Side-chain substitutions in a minibinder against an HxlR-type protein

The target was an HxlR-type helix-turn-helix protein from Flavobacteriaceae, possibly one domain of a longer chain. Its site spanned helices rich in basic residues and an adjoining pair of strands with a largely nonpolar loop between them. The binder had 64 residues and presented two helices to this surface.

Target sequence: MKELLEKKACESKLGAIDDALYAIGGKWKLKIIIALKEGNKRFNELQRALDISARMLSRELKDLELNGFVERKVYTDTPVIIEYELTDYSNSLSDILEALSSWGIKHRKKLIEERS

Starting binder sequence: MSIEELLVERLRLTAEAVDKAYDEFFATDEDDEGEEPAVANLTRAFNAHDAVWDAYEEYKKEQQ

Structure prediction before any mutation:
């Protein structure tokens, strides 16, 4: 009984992690979200901030929009402005971003100390 | 037509091109062979709009 419950819990966690990585995995998605936390940005502003190719940025933004984290805003007052904006749903990632950043800092420190 | 009116009109026209390219790109699936040309077209449209935007902002700063 206990062993079966532990196996089901492990399989459930793998499925949950797969879902998370499908939505926000990869090199760029979380970095784009971090850049947009500073405020709305135009496409080429994101390119420069992240040093990301236009091809990759286009694909990453499409995925982020489809998953509900980013919204493309077109302001048709004069002049016309096209910006990207975080949705309220993107706030659900705040704990993940904090945990990942904290862990990344600790991990880098560990690697540096092992190489000194 | 004034310089400002020309730049605003160009911003509107290039924004329309972005919208069209965006709709075409958004309609593709990630495995679709049409995605690559749609990405290229969208990239060109963004670059054109952004270049006009930079010119517009510089013009407006000079008017202050």
């Amino acid at each position: 009984m206990k062993e079966l419950l532990e196996k089901k819990a492990c399989e459930s966690k793998l499925g949950a992690i797969d879902d998370a990585l499908y939505a926000i995995g990869g090199k760029w998605k979380l970095k784009i979200i971090i850049a947009l936390k500073e405020g709305n940005k135009r496409f080429n502003e994101l390119q420069r901030a992240l040093d990301i190719s236009a091809r990759m940025l286009s694909r990453e933004l499409k995925d982020l929009e489809l998953n509900g984290f980013v919204e493309r805003k077109v302001y048709t007052d004069t002049p016309v402005i096209i910006e990207y904006e975080l949705t309220d749903y993107s706030n659900s990632l705040s704990d993940i971003l904090e945990a990942l950043s904290s862990w990344g800092i600790k991990h880098r420190k560990k690697l540096i100390e092992e190489r000194s | 037509m004034s310089i400002e009116e020309l730049l605003v009109e160009r911003l509107r026209l290039t924004a329309e091109a972005v919208d069209k390219a965006y709709d075409e790109f958004f309609a593709t699936d990630e495995d679709d062979e049409g995605e690559e040309p749609a990405v290229a077209n969208l990239t060109r449209a963004f670059n054109a709009h952004d270049a006009v935007w930079d010119a517009y902002e510089e013009y407006k700063k000079e008017q202050q």

All structures here, and every gain, loss or tie, were computed rather than measured. Each trial altered the working design, meaning the best binder up to that point, and was compared with it.

With Glu35Phe, binding was predicted to be comparable. Glu35, on the binder's second helix, had formed a salt bridge with the target's Arg59, and the phenylalanine lay against that arginine instead. The binder also lost Phe25's backbone hydrogen bond to Lys62 and Phe46's contact with Tyr84. Nonpolar contact may have offset these losses, but the substitution was not kept.

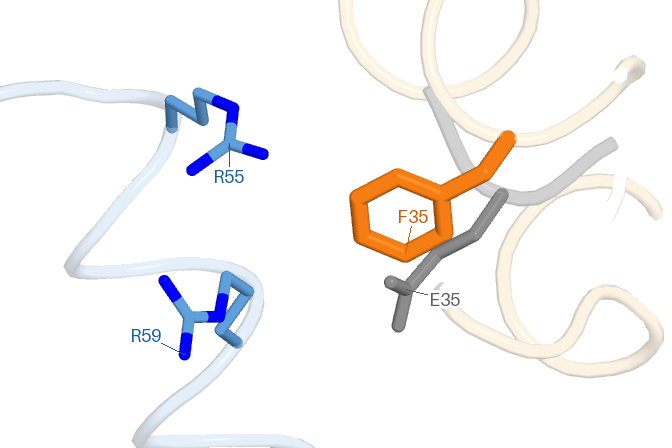
Glu35Phe is shown with the target's Arg55 and Arg59, with the old side chain in gray, the new one in orange and target residues in blue. The close-ups each come from a single predicted structure, whose polar contacts are dashed; the text goes by what most predictions agree on, which may be fewer bonds.

Our model estimated that Glu35Asp/Phe46Tyr boosted binding. The shorter aspartate preserved the salt bridge to the target's Arg59, and the binder's Asp32 gained a backbone hydrogen bond to that residue. Further along the second helix, Phe46 had rested against the target's Phe43 and Tyr84. Tyrosine kept the Phe43 contact and hydrogen-bonded to Arg72 and Tyr84. Its hydroxyl plausibly suited this partly polar patch, although neither substitution was tested alone. Both entered the working design.

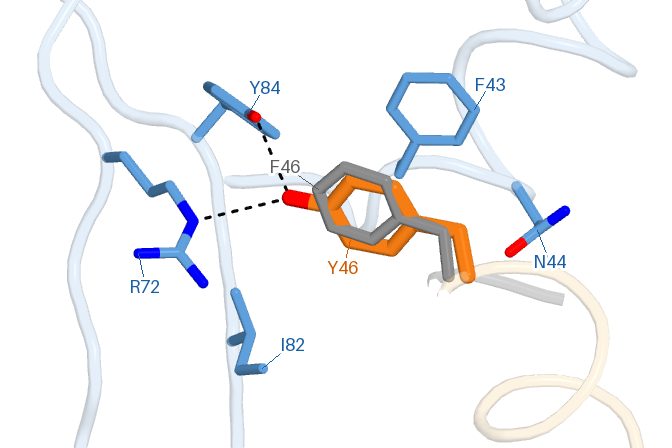
Phe46Tyr is shown with the target's Phe43, Asn44, Arg72, Ile82 and Tyr84.

Applied to the working design, Leu11Arg/Val39Gln was predicted to disfavor binding strongly. Leu11, on the first helix, had touched the target's Pro79, while Val39, on the second, had lain against Arg55 and Arg59. The variant could not be placed reliably on the target, so its contacts were unknown. Making these nonpolar positions polar may have been costly, but the loss could not be assigned to either. The pair was dropped.

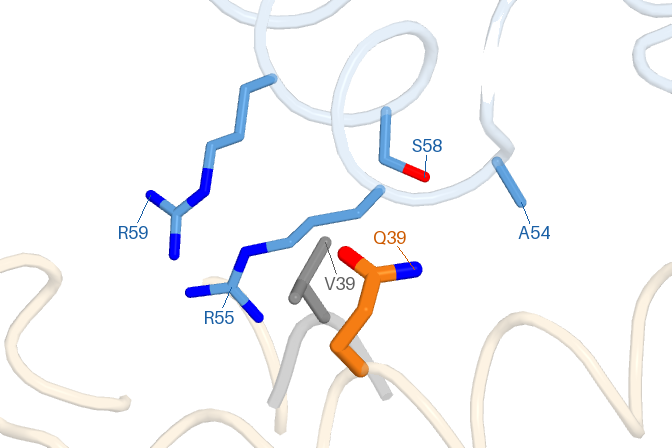
Val39Gln is shown with the target's Ala54, Arg55, Ser58 and Arg59.

With Asn47Ser, binding was expected to stay about the same. Asn47, on the second helix, had hydrogen-bonded to the target's Asn44, whereas the shorter serine found no lasting partner. The binder's Thr43 gained contact with Arg55. The hydrogen bond seemed dispensable, perhaps because water could replace it, and Asn47 stayed.

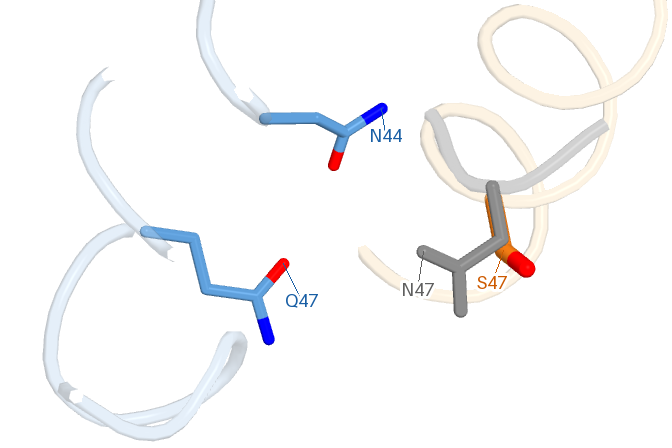
Asn47Ser is shown with the target's Asn44 and Gln47.

Our model estimated that Phe26Met strengthened binding. Phe26, at the end of the first helix, had contacted the target's Lys62, Glu65 and Leu66. Methionine gave up Leu66 but kept the others, including a backbone hydrogen bond to Lys62. The binder's Thr28 gained a hydrogen bond to Lys62, while its Glu30 came near the like-charged Asp63. A flexible side chain may have let the adjoining loop settle better, though these mixed changes offered no firm explanation. Met26 was carried forward.

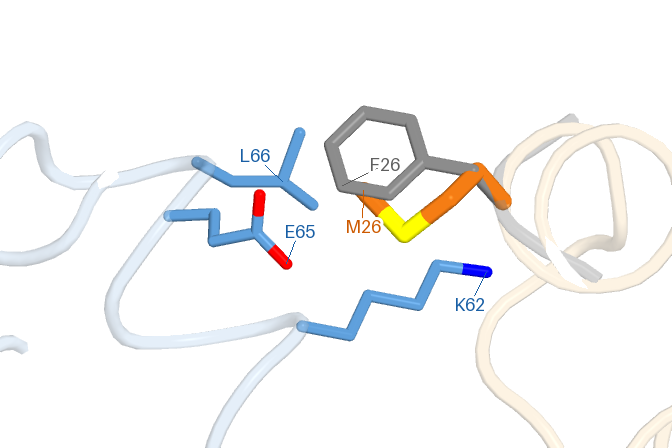
Phe26Met is shown with the target's Lys62, Glu65 and Leu66.

Applied to the working design, Val39Met was predicted to be binding-neutral. Valine had touched the target's Arg55, and the longer methionine also reached Ser58 and Arg59. The binder's Glu30 moved away from Asp63, but its Glu36 lost a salt bridge to Arg59. These changes may have cancelled out, and valine was retained.

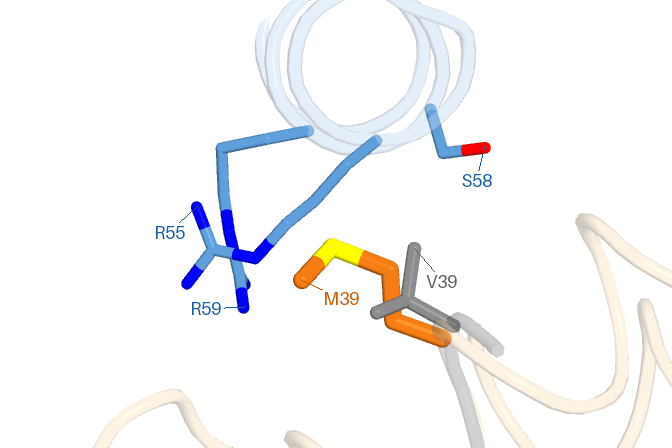
Val39Met is shown with the target's Arg55, Ser58 and Arg59.

With Phe25Met/Asp35Gln, predicted binding was much poorer. The ring of Phe25, late in the first helix, had covered the target's Ser58, Arg59 and Lys62, but methionine held only Lys62. Glutamine gave up Asp35's salt bridge and merely grazed Arg59 and Lys62. The binder's Tyr22 and Met26 also lost packing against Glu65. Loosening the hold on Arg59 from both helices at once may explain the drop, and neither substitution was kept.

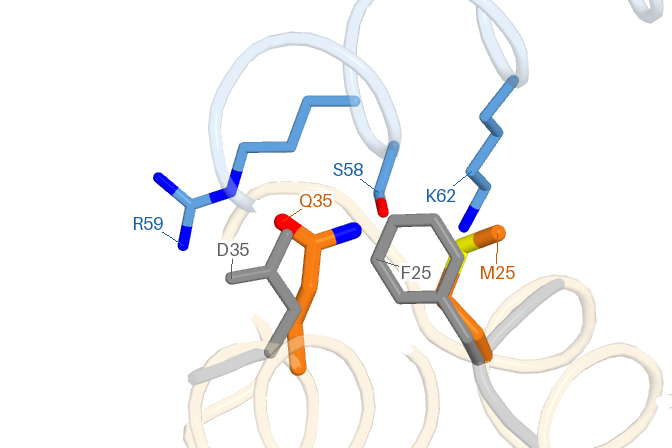
Phe25Met/Asp35Gln is shown with the target's Ser58, Arg59 and Lys62.

Our model estimated that Asp35Tyr left binding essentially unchanged. Tyrosine only brushed the target's Arg59, but the binder's Glu30 took up a salt bridge with it and moved away from Asp63. Phe25 lost contact with Arg59, and Thr28 lost a hydrogen bond to Lys62. A neighboring acid apparently could stand in for Asp35, which nevertheless remained in the working design.

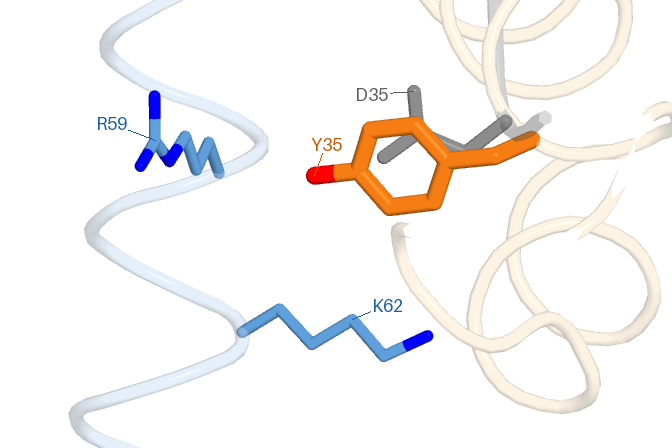
Asp35Tyr is shown with the target's Arg59 and Lys62.

Applied to the working design, Phe25Gln had little predicted effect. Glutamine lost the ring's packing against the target's Ser58 and Arg59, but hydrogen-bonded to the Ser58 backbone and kept the Lys62 contacts. The binder's Met26 traded Glu65 for Leu66, Glu30 reached Lys62, Val39 reached Arg59, and Thr28 lost a hydrogen bond. An aromatic ring thus seemed unnecessary when other contacts compensated. Phe25 stayed.

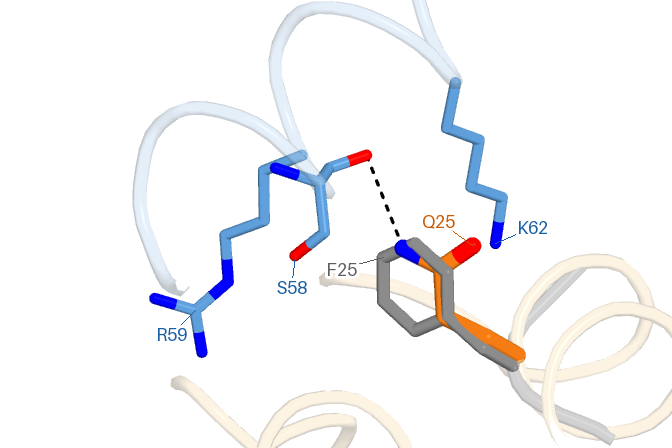
Phe25Gln is shown with the target's Ser58, Arg59 and Lys62.

With Asp32Phe, binding was expected to be similar. Asp32, at the start of the second helix, had formed a salt bridge with the target's Arg59, which phenylalanine scarcely reached. The binder's Asp35 and Glu36 probably supplied enough opposing charge without it. The substitution was not adopted.

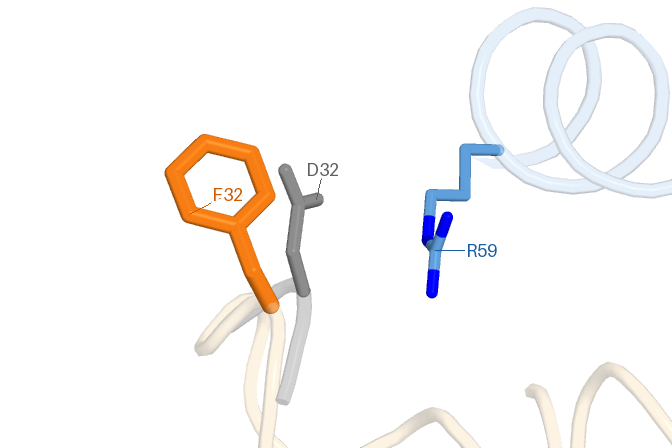
Asp32Phe is shown with the target's Arg59.

Our model estimated that Phe25Tyr made no appreciable difference to binding. Like phenylalanine, tyrosine lay across the target's Ser58, Arg59 and Lys62 and kept the backbone hydrogen bond to Lys62. Unlike the hydroxyl at binder position 46, this one found no target partner, which may be why it added nothing. Phenylalanine was retained.

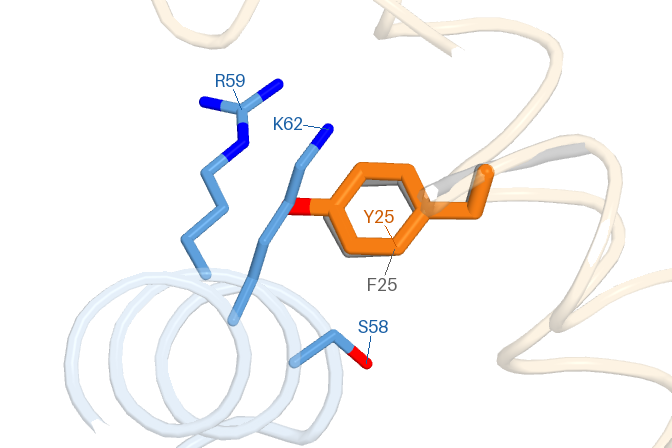
Phe25Tyr is shown with the target's Ser58, Arg59 and Lys62.

Applied to the working design, Asp54Leu was predicted to favor binding. Asp54, late in the second helix, had made no persistent target contact, and leucine only skimmed the target's Arg48. Elsewhere, the binder's Val39 gained contact with Arg59 and its Glu30 moved away from Asp63. The local contacts did not explain the gain, though leucine's greater helix propensity may have helped. Leu54 joined the working design.

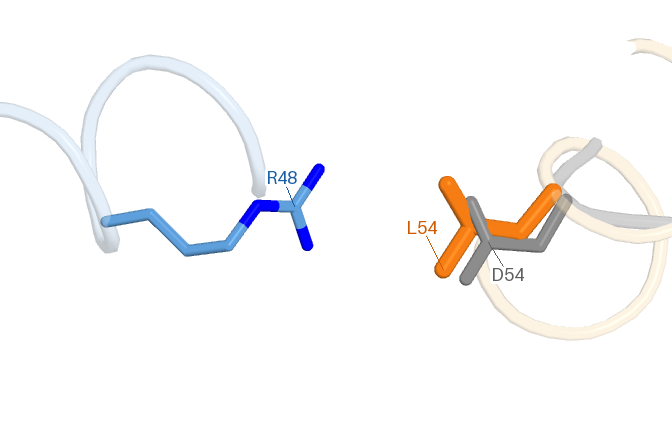
Asp54Leu is shown with the target's Arg48.

With Asp32Glu, predicted binding was comparable. Aspartate had engaged the target's Arg59 through a salt bridge, a backbone hydrogen bond and packing, of which the longer glutamate kept only the packing. As with phenylalanine here, the lost salt bridge appeared to matter little. Asp32 stayed.

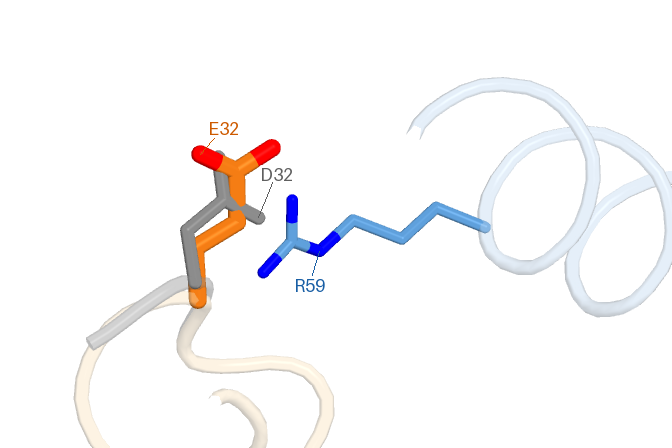
Asp32Glu is shown with the target's Arg59.

Our model estimated that Thr28Phe neither helped nor hurt binding. Thr28, in the loop between the binder's helices, had hydrogen-bonded to the target's Lys62 through both backbone and side chain, and phenylalanine kept only the backbone bond. The binder's Glu30 gained contact with Leu66, while Met26 lost Glu65 and Asp32 lost its backbone bond to Arg59. The threonine hydroxyl seemed optional, but the substitution was not kept.

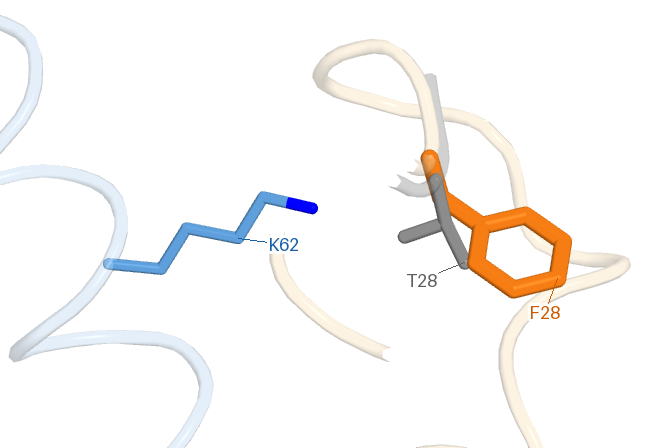
Thr28Phe is shown with the target's Lys62.

Applied to the working design, Leu11Met/Asp19Tyr was predicted to weaken binding. Methionine touched the target's Pro79 as leucine had. In the middle of the first helix, tyrosine exchanged Asp19's salt bridge to Arg72 for nonpolar contact with Val74 and Ile82 on the target's strands. The missing salt bridge was the likelier cause, though the substitutions were not separated. Both were dropped.

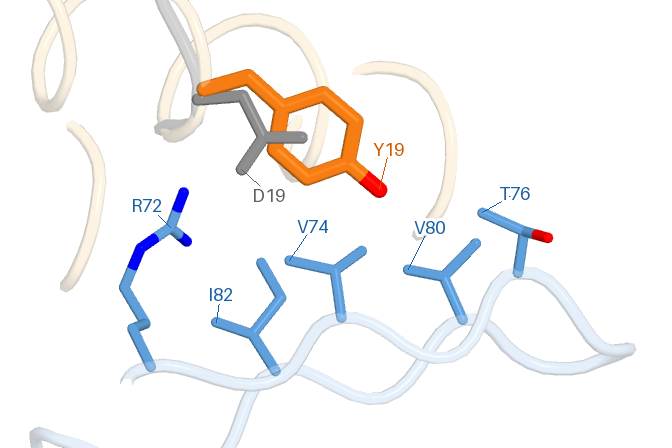
Asp19Tyr is shown with the target's Arg72, Val74, Thr76, Val80 and Ile82.

With Leu11Ile, binding was expected to be about equal. Isoleucine preserved the contact with the target's Pro79, suggesting that either nonpolar shape served. The target's Arg42 switched salt-bridge partners from the binder's Asp50 to Glu57, which also came near the like-charged Glu45. Leucine remained.

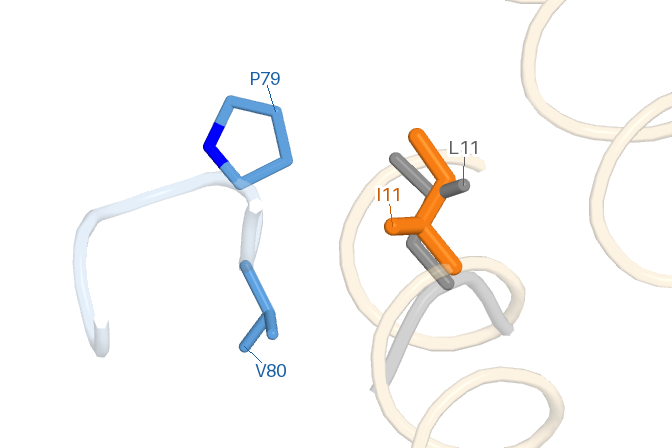
Leu11Ile is shown with the target's Pro79 and Val80.

The best design overall carried Phe26Met/Glu35Asp/Phe46Tyr/Asp54Leu. It was predicted to bind far better than the starting design, and its interface was modelled with confidence.

Final binder sequence: MSIEELLVERLRLTAEAVDKAYDEFMATDEDDEGDEPAVANLTRAYNAHDAVWLAYEEYKKEQQ

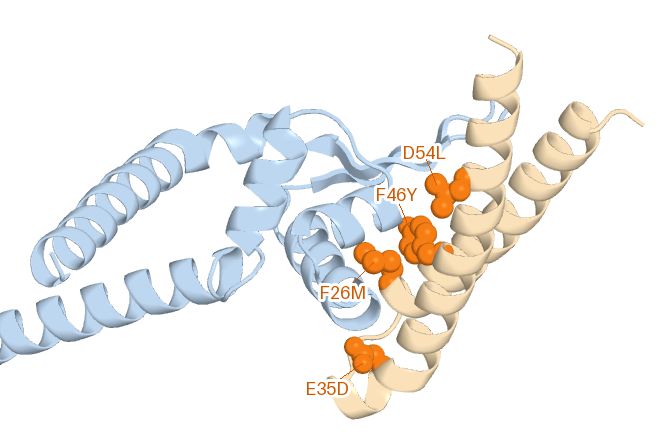
The final complex is shown with the target in pale blue, the binder in pale orange and the side chains that differ from the start as orange spheres.

The predictions favored a binder that combined nonpolar coverage with acids facing the target's arginines. Binder Val8, Leu11, Ala15, Val18, Trp53 and Tyr56 covered the target's Thr78 to Ile82, while Tyr22 hydrogen-bonded to Glu65, though of these only position 11 was varied. Asp19 paired with the target's Arg72, Asp50 with Arg42 and Arg48, and Glu36 with Arg55. Asp32, Asp35 and Glu36 shared Arg59, and either aspartate could be replaced alone at little predicted cost.

Methionine was favored over phenylalanine at binder position 26 and leucine over aspartate at 54, while tyrosine at 46 was favored together with aspartate at 35. Position 25 accepted phenylalanine, tyrosine or glutamine, position 11 leucine or isoleucine, and position 39 valine or methionine. The changes to avoid, each tested only as a pair, were making 11 and 39 polar, thinning the Arg59 contacts from 25 and 35 together, and replacing Asp19 with tyrosine alongside methionine at 11.